# Editing a minibinder against a Haloplanus DUF7344 domain-containing protein

The target is a DUF7344 domain-containing protein from Haloplanus.

Target sequence: MTTSNVNRSGDTTSEGSGGNRHRTSEERVDAVFGVLSDARRRRTIRILQTREGSISVPALAETLAAREPGDPDPDRLVVSLQHVHLPKLETTGIVEYTSDRSGVQYGGGPLVERLLEQV

Starting binder: MFNFNFKNLKEQEEQFRKAAEEAKKKGLSLSEVLDDFKEYLIETGKYDTDEDMENFIDFYFKYIQ

Predicted starting complex, target first:
Amino acid sequence: MTTSNVNRSGDTTSEGSGGNRHRTSEERVDAVFGVLSDARRRRTIRILQTREGSISVPALAETLAAREPGDPDPDRLVVSLQHVHLPKLETTGIVEYTSDRSGVQYGGGPLVERLLEQV
Amino acid sequence: MFNFNFKNLKEQEEQFRKAAEEAKKKGLSLSEVLDDFKEYLIETGKYDTDEDMENFIDFYFKYIQ
């Protein structure tokens, strides 16, 4: 393992070090797996991936209600999205709120997309 | 901040009811109560808060609203 890579002197990619970048990658992978463990969050991501822009939280809730078994109440889904699921999706970078926070859009990347293909 | 102790269904519902009544006395919205409850779950080391949060939301819509 090498520690010869100093930040200020090099733009060199460190191969034996594995420190900062590797730990950040592992933490992100863990977080993404945790977020994807929930079916409602997976449905939310799939809905957002098919859109060319943001969707309001109430409209997202109506879309989810139409696709979930049990025909859940959209008003209840708004609360669930706002307080349980969207915060977790935002924290991991998978979704982004609009600047006025009235809507959300897909912000994920290749890792999320590859994992969703498996489930 | 609320201090929840969930030993059984009756205890869980009673603690939710007390939290909702206290929130009404303080003029807190459901959103504010849920934020406080989430913070409590995080502070107590409950890393997976989904089920507890969904249970409180279900209780609110069934009994309080």
């Amino acid at each position: 393992m090498t520690t010869s890579n100093v930040n200020r002197s090099g733009d060199t990619t460190s191969e034996g070090s594995g420190g900062n970048r590797h730990r950040t990658s592992e933490e992100r992978v863990d977080a993404v797996f945790g977020v994807l463990s929930d079916a409602r969050r997976r449905r939310t991501i799939r809905i957002l991936q098919t859109r060319e822009g943001s969707i309001s939280v109430p409209a997202l809730a109506e879309t989810l209600a139409a696709r979930e078994p049990g025909d859940p109440d959209p008003d209840r889904l708004v609360v669930s999205l706002q307080h349980v699921h969207l915060p977790k999706l935002e924290t991991t970078g998978i979704v982004e709120y609009t600047s006025d926070r009235s809507g959300v859009q897909y912000g994920g990347g290749p890792l999320v997309e590859r994992l969703l293909e498996q489930v | 901040m609320f201090n929840f102790n969930f030993k059984n269904l009756k205890e869980q519902e009673e603690q939710f009811r007390k939290a909702a009544e206290e929130a009404k006395k303080k003029g807190l919205s459901l959103s504010e109560v849920l934020d406080d409850f989430k913070e409590y779950l995080i502070e107590t080391g409950k890393y997976d808060t989904d089920e507890d949060m969904e249970n409180f939301i279900d209780f609110y819509f069934k009994y309080i609203q």

All structures and binding effects here, however plausible, are predicted rather than measured.

## K to Q at position 38, E to K at position 54

The predicted effect on affinity is strongly detrimental. Binder K38 only grazes target P87, but E54, on helix 3, forms salt bridges with target R40 and R76 and hydrogen bonds with S80 and H85. Lysine would face repulsion there, which may explain why no reliable pose emerges. The parent sequence, meaning the best design so far, changes only when a trial improves on it.

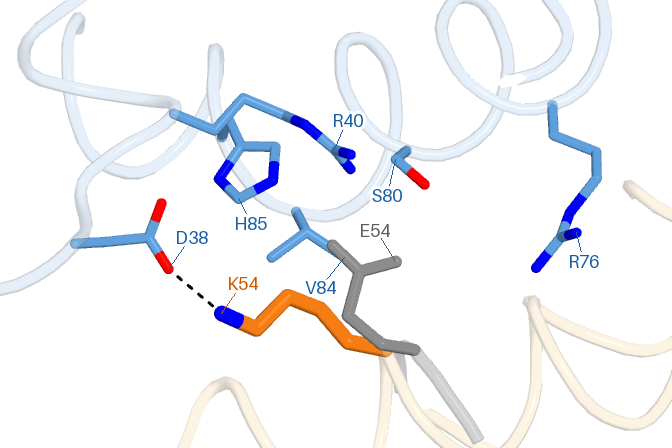
E to K at position 54 near target R40, R76, S80 and H85, with the old side chain gray, the new one orange and target residues blue. Throughout, dashed lines are the polar contacts of just the one model drawn; the text counts only contacts that most of the models share.

## K to H at position 38, I to W at position 57

This variant is predicted to bind about as tightly as the parent sequence, which stays. Binder H38 makes no steady contact, while bulky W57 keeps target V79 but trades R76 and S80 for H83. Binder M53 gains target K88, but S31 and L34 lose target H83 and D50 loses V84, so the changes may cancel.

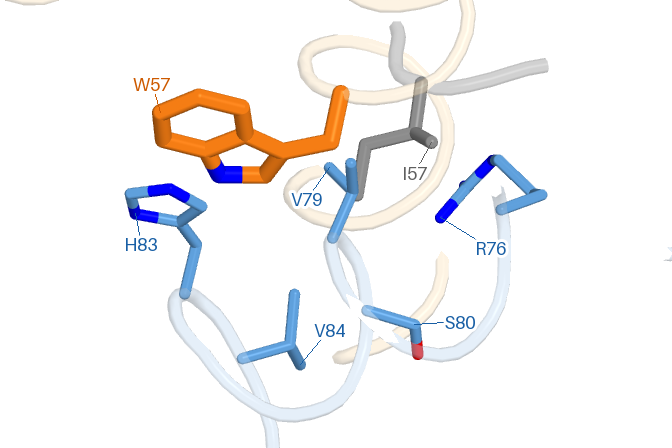
I to W at position 57, with target R76, V79, S80 and H83.

## I to N at position 57, D to L at position 58

Binding is probably far looser with this pair, and no dependable pose is found. Asparagine puts a polar group where binder I57 lies against target R76, V79 and S80, and leucine cannot replace D58's salt bridge to R76. Either loss could matter.

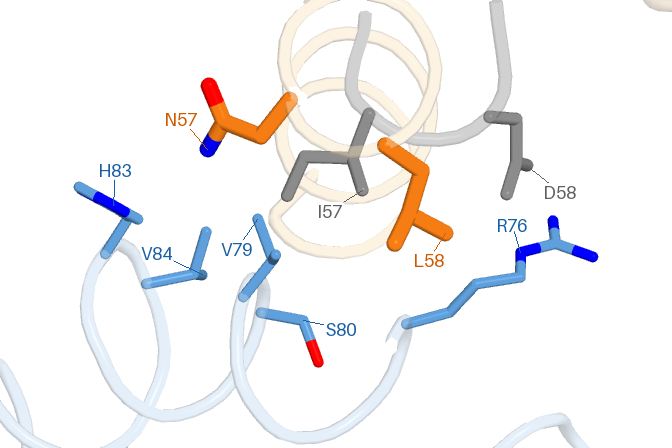
I to N at position 57 and D to L at position 58, with target R76, V79 and S80.

## A to G at position 23, S to D at position 31

Applied together, these edits favor predicted binding, and both enter the parent sequence. Binder position 23, on helix 1, has no steady contact before or after. On helix 2, D31 keeps serine's hydrogen bond to target H83 and adds packing against it, though binder I57 loses target S80. A carboxylate is a plausible partner for histidine, but neither edit is tested alone.

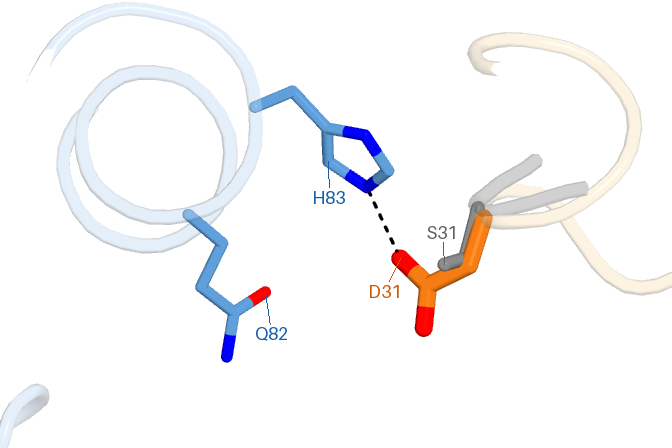
S to D at position 31, with target Q82 and H83.

## L to K at position 34, E to D at position 54

The expected effect on affinity is very unfavorable, leaving no trustworthy pose. Lysine puts a charge where binder L34 rests against target H83. Aspartate keeps E54's charge but is one carbon shorter, perhaps too short for target R40, S80 and H85.

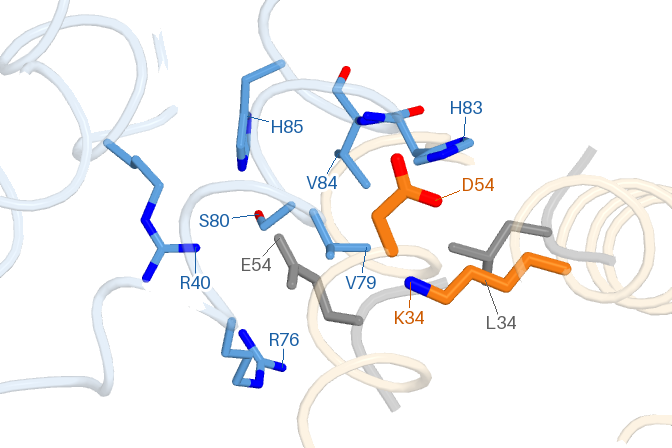
L to K at position 34 and E to D at position 54, laid onto the earlier pose, with target R40, S80, H83 and H85.

## M to L at position 53, D to S at position 58

This variant is modelled to bind much less tightly than the parent sequence. Binder L53 packs against target V84, which methionine only brushes, but S58 reduces the R76 salt bridge to a hydrogen bond. The pose shifts: binder E54 also loses R76, and K38 loses a hydrogen bond to target H83's backbone. These polar losses apparently outweigh the added packing.

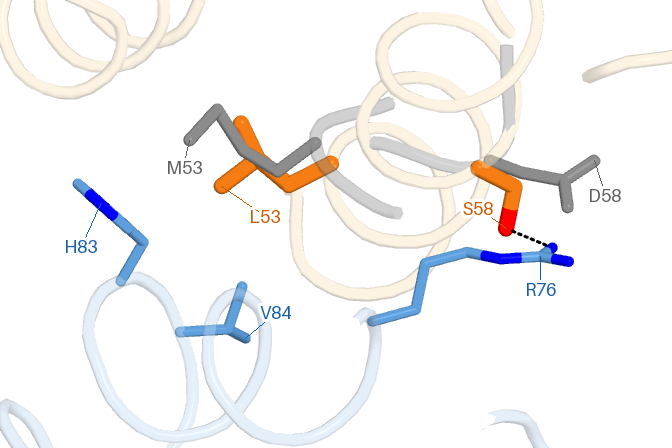
M to L at position 53 and D to S at position 58, with target R76, H83 and V84.

## E to L at position 54, F to N at position 61

Predictions flag this pair as far looser, without a credible pose. Leucine offers neither the charge nor the side-chain hydrogen bonds of binder E54. Asparagine removes the F61 ring that covers target D75, R76 and V79.

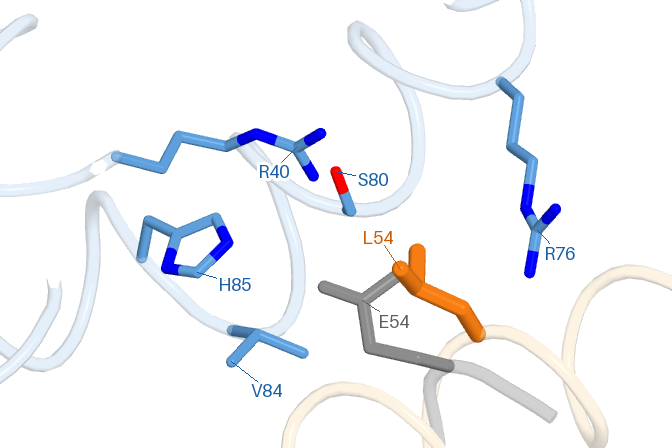
E to L at position 54, with target R40, R76, S80 and H85.

## L to H at position 34, E to I at position 54

These edits strongly disfavor predicted binding, and the pose becomes uncertain. Histidine is more polar than binder L34 and may sit differently against target H83. Isoleucine, like leucine, probably leaves the polar partners of binder E54 unsatisfied.

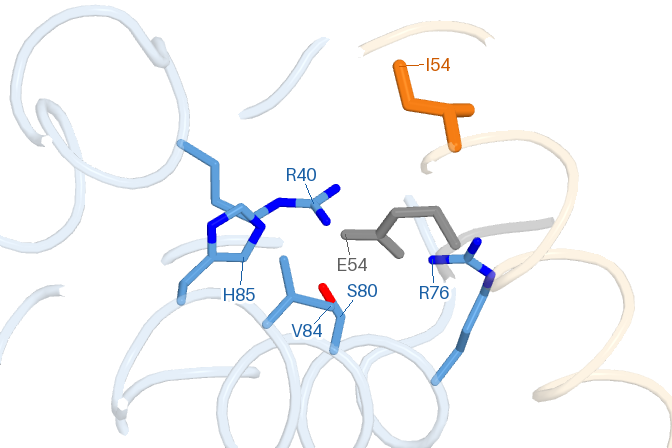
E to I at position 54, laid onto the earlier pose, with target R40, R76, S80 and H85.

## D to L at position 31, K to N at position 38

The computed effect on affinity is severely detrimental, with no reliable pose. Both edits disturb the hold on target H83: leucine's side chain cannot hydrogen-bond as binder D31 does, and asparagine may fall short of the backbone that K38 reaches.

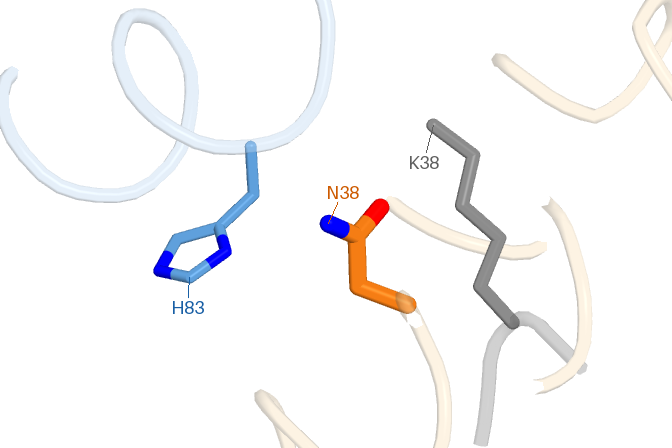
K to N at position 38, with target H83.

## D to E at position 31, D to E at position 58

This variant is expected to bind far less tightly than the parent sequence, and it finds no convincing pose. Both charges survive, but the longer side chains may misplace the carboxylates that meet target H83 from binder position 31 and target R76 from position 58.

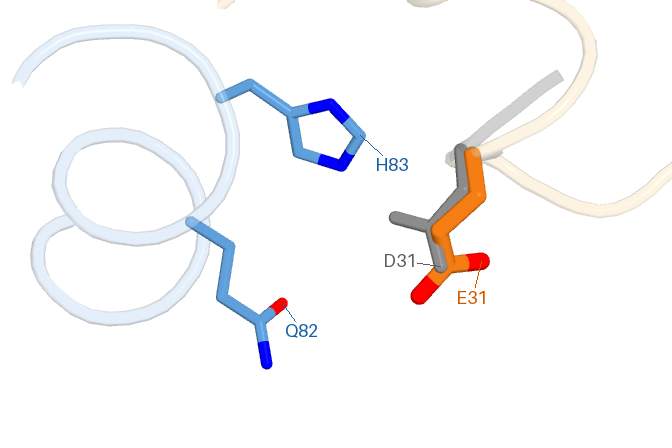
D to E at position 31, with target Q82 and H83.

## D to S at position 31, F to V at position 61

Predictions flag this pair as looser than the parent sequence. Binder S31 only skims target H83, losing the hydrogen bond. V61, seemingly too small, keeps none of phenylalanine's packing against target D75, R76 and V79.

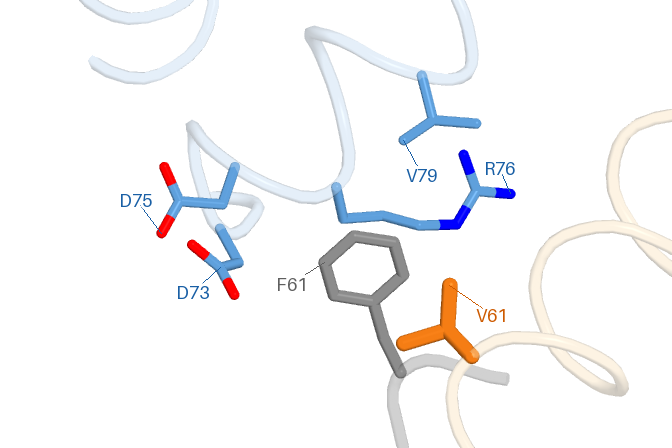
F to V at position 61, with target D75, R76 and V79.

## F to L at position 37, D to T at position 52

Together these edits favor modelled binding, and both join the parent sequence. Neither position, on helices 2 and 3 respectively, steadily touches the target before or after, so any effect is presumably indirect. Binder I57 regains target S80, while D50 adds packing against target K88 and no longer sits close to the like-charged target D38.

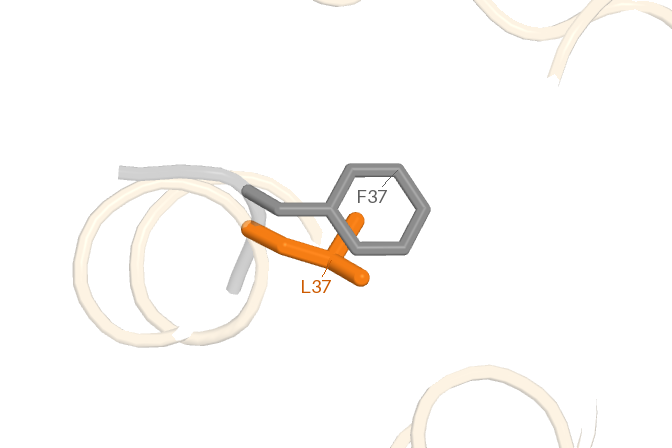
F to L at position 37, with no target residue close enough to draw.

## D to H at position 31, K to Q at position 38

The predicted effect on affinity is a large loss. Binder H31 preserves the hydrogen bond and packing with target H83, though not aspartate's charge. Q38 loses lysine's hydrogen bond to that residue's backbone, and binder D50 again approaches target D38. These changes may contribute, but do not clearly explain so large a drop.

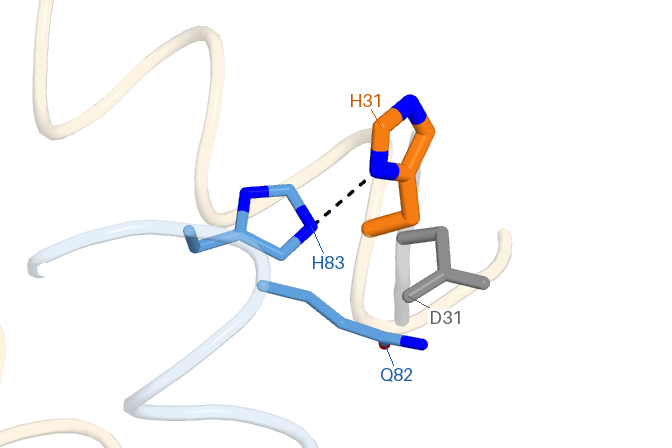
D to H at position 31, with target Q82 and H83.

## D to S at position 31, F to Y at position 61

This variant is predicted to bind less tightly than the parent sequence. Binder S31 keeps the hydrogen bond to target H83 but not the packing. Y61 still covers target R76 and V79 but loses D75, and binder I57 loses target S80. Thinner packing may be the cause.

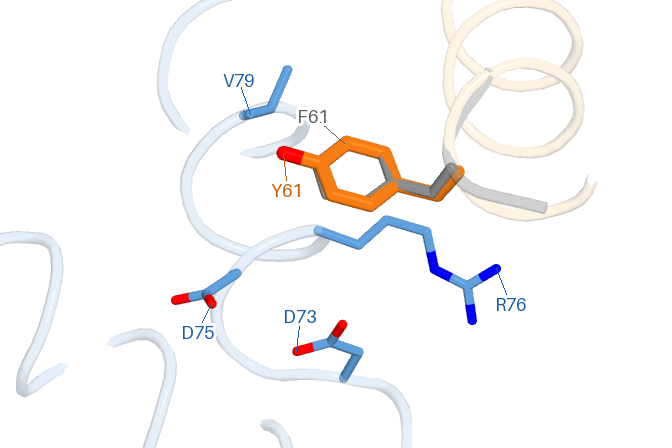
F to Y at position 61, with target D75, R76 and V79.

## D to Y at position 31, D to Y at position 58

Binding is probably much looser here, and no dependable pose remains. Large neutral rings replace the binder's compact carboxylates, ruling out position 58's salt bridge to target R76 and possibly crowding target H83 at position 31.

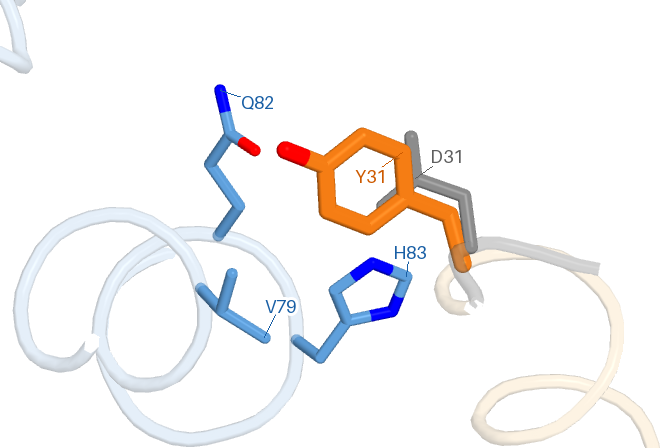
D to Y at position 31, laid onto the earlier pose, with target V79, Q82 and H83.

## D to E at position 50, F to K at position 61

This pair heavily disfavors computed binding and yields no trustworthy pose. Binder D50 forms salt bridges with target R41 and K88, a fit that longer glutamate may upset. Lysine replaces the binder's F61 ring with a positive charge near target R76.

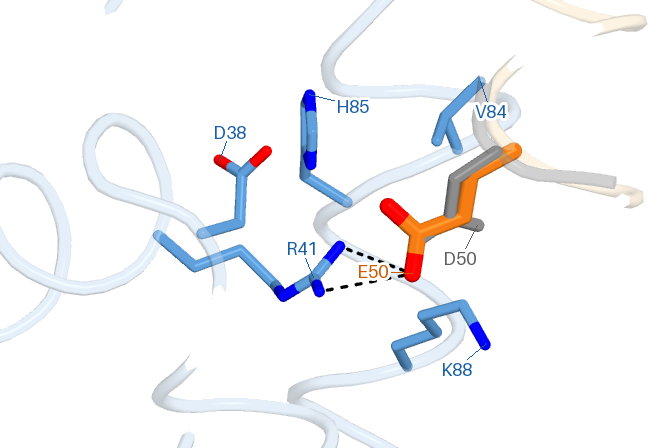
D to E at position 50, with target D38, R41, V84 and K88.

## L to K at position 34, E to L at position 54

The expected effect on affinity is again strongly detrimental, with the pose unresolved. Lysine puts a charge in place of binder L34's nonpolar contact with target H83. Leucine cannot supply E54's salt bridge to target R40 or its hydrogen bonds to S80 and H85.

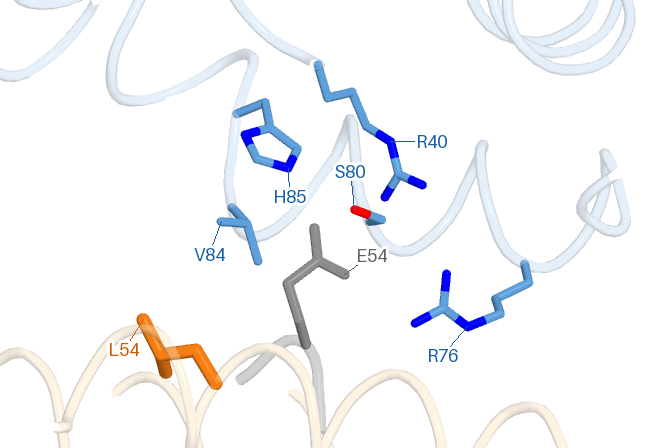
E to L at position 54, laid onto the earlier pose, with target R40, S80 and H85.

## The final design

The best design carries A to G at position 23, S to D at position 31, F to L at position 37 and D to T at position 52. It is predicted to bind far better than the starting binder, with a confidently modelled interface.

Final binder: MFNFNFKNLKEQEEQFRKAAEEGKKKGLSLDEVLDDLKEYLIETGKYDTDETMENFIDFYFKYIQ

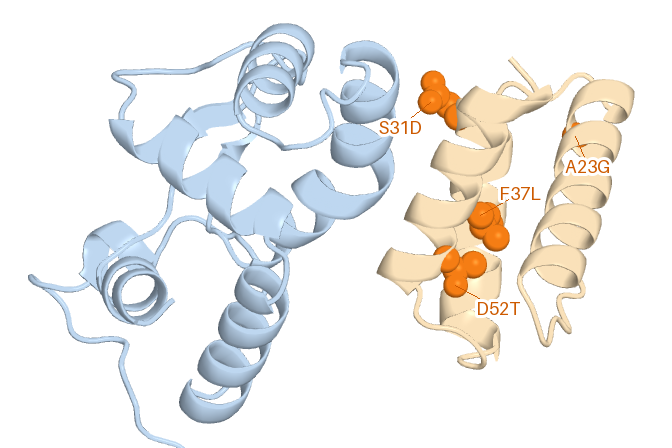
The final complex, with the target pale blue, the binder pale orange and side chains that differ from the start as orange spheres.

## What this target wants from a binder

The predictions favor acidic side chains on binder helix 3: D50 for target R41 and K88, E54 for R40, S80 and H85, and D58 for R76. Nonpolar binder residues complete the interface, with L30, I57 and F61 against target V79 and M53 against V84. Around target H83, they favor a short acid at binder position 31, leucine at 34 and lysine at 38 to reach the backbone.

Because edits come in pairs, individual preferences remain inferences. The predictions argue against neutralizing, reversing or resizing the interface acids, adding polarity at binder positions 34 and 57, or replacing F61. Tryptophan at 57 appears tolerated, and positions outside the interface are worth exploring for indirect gains.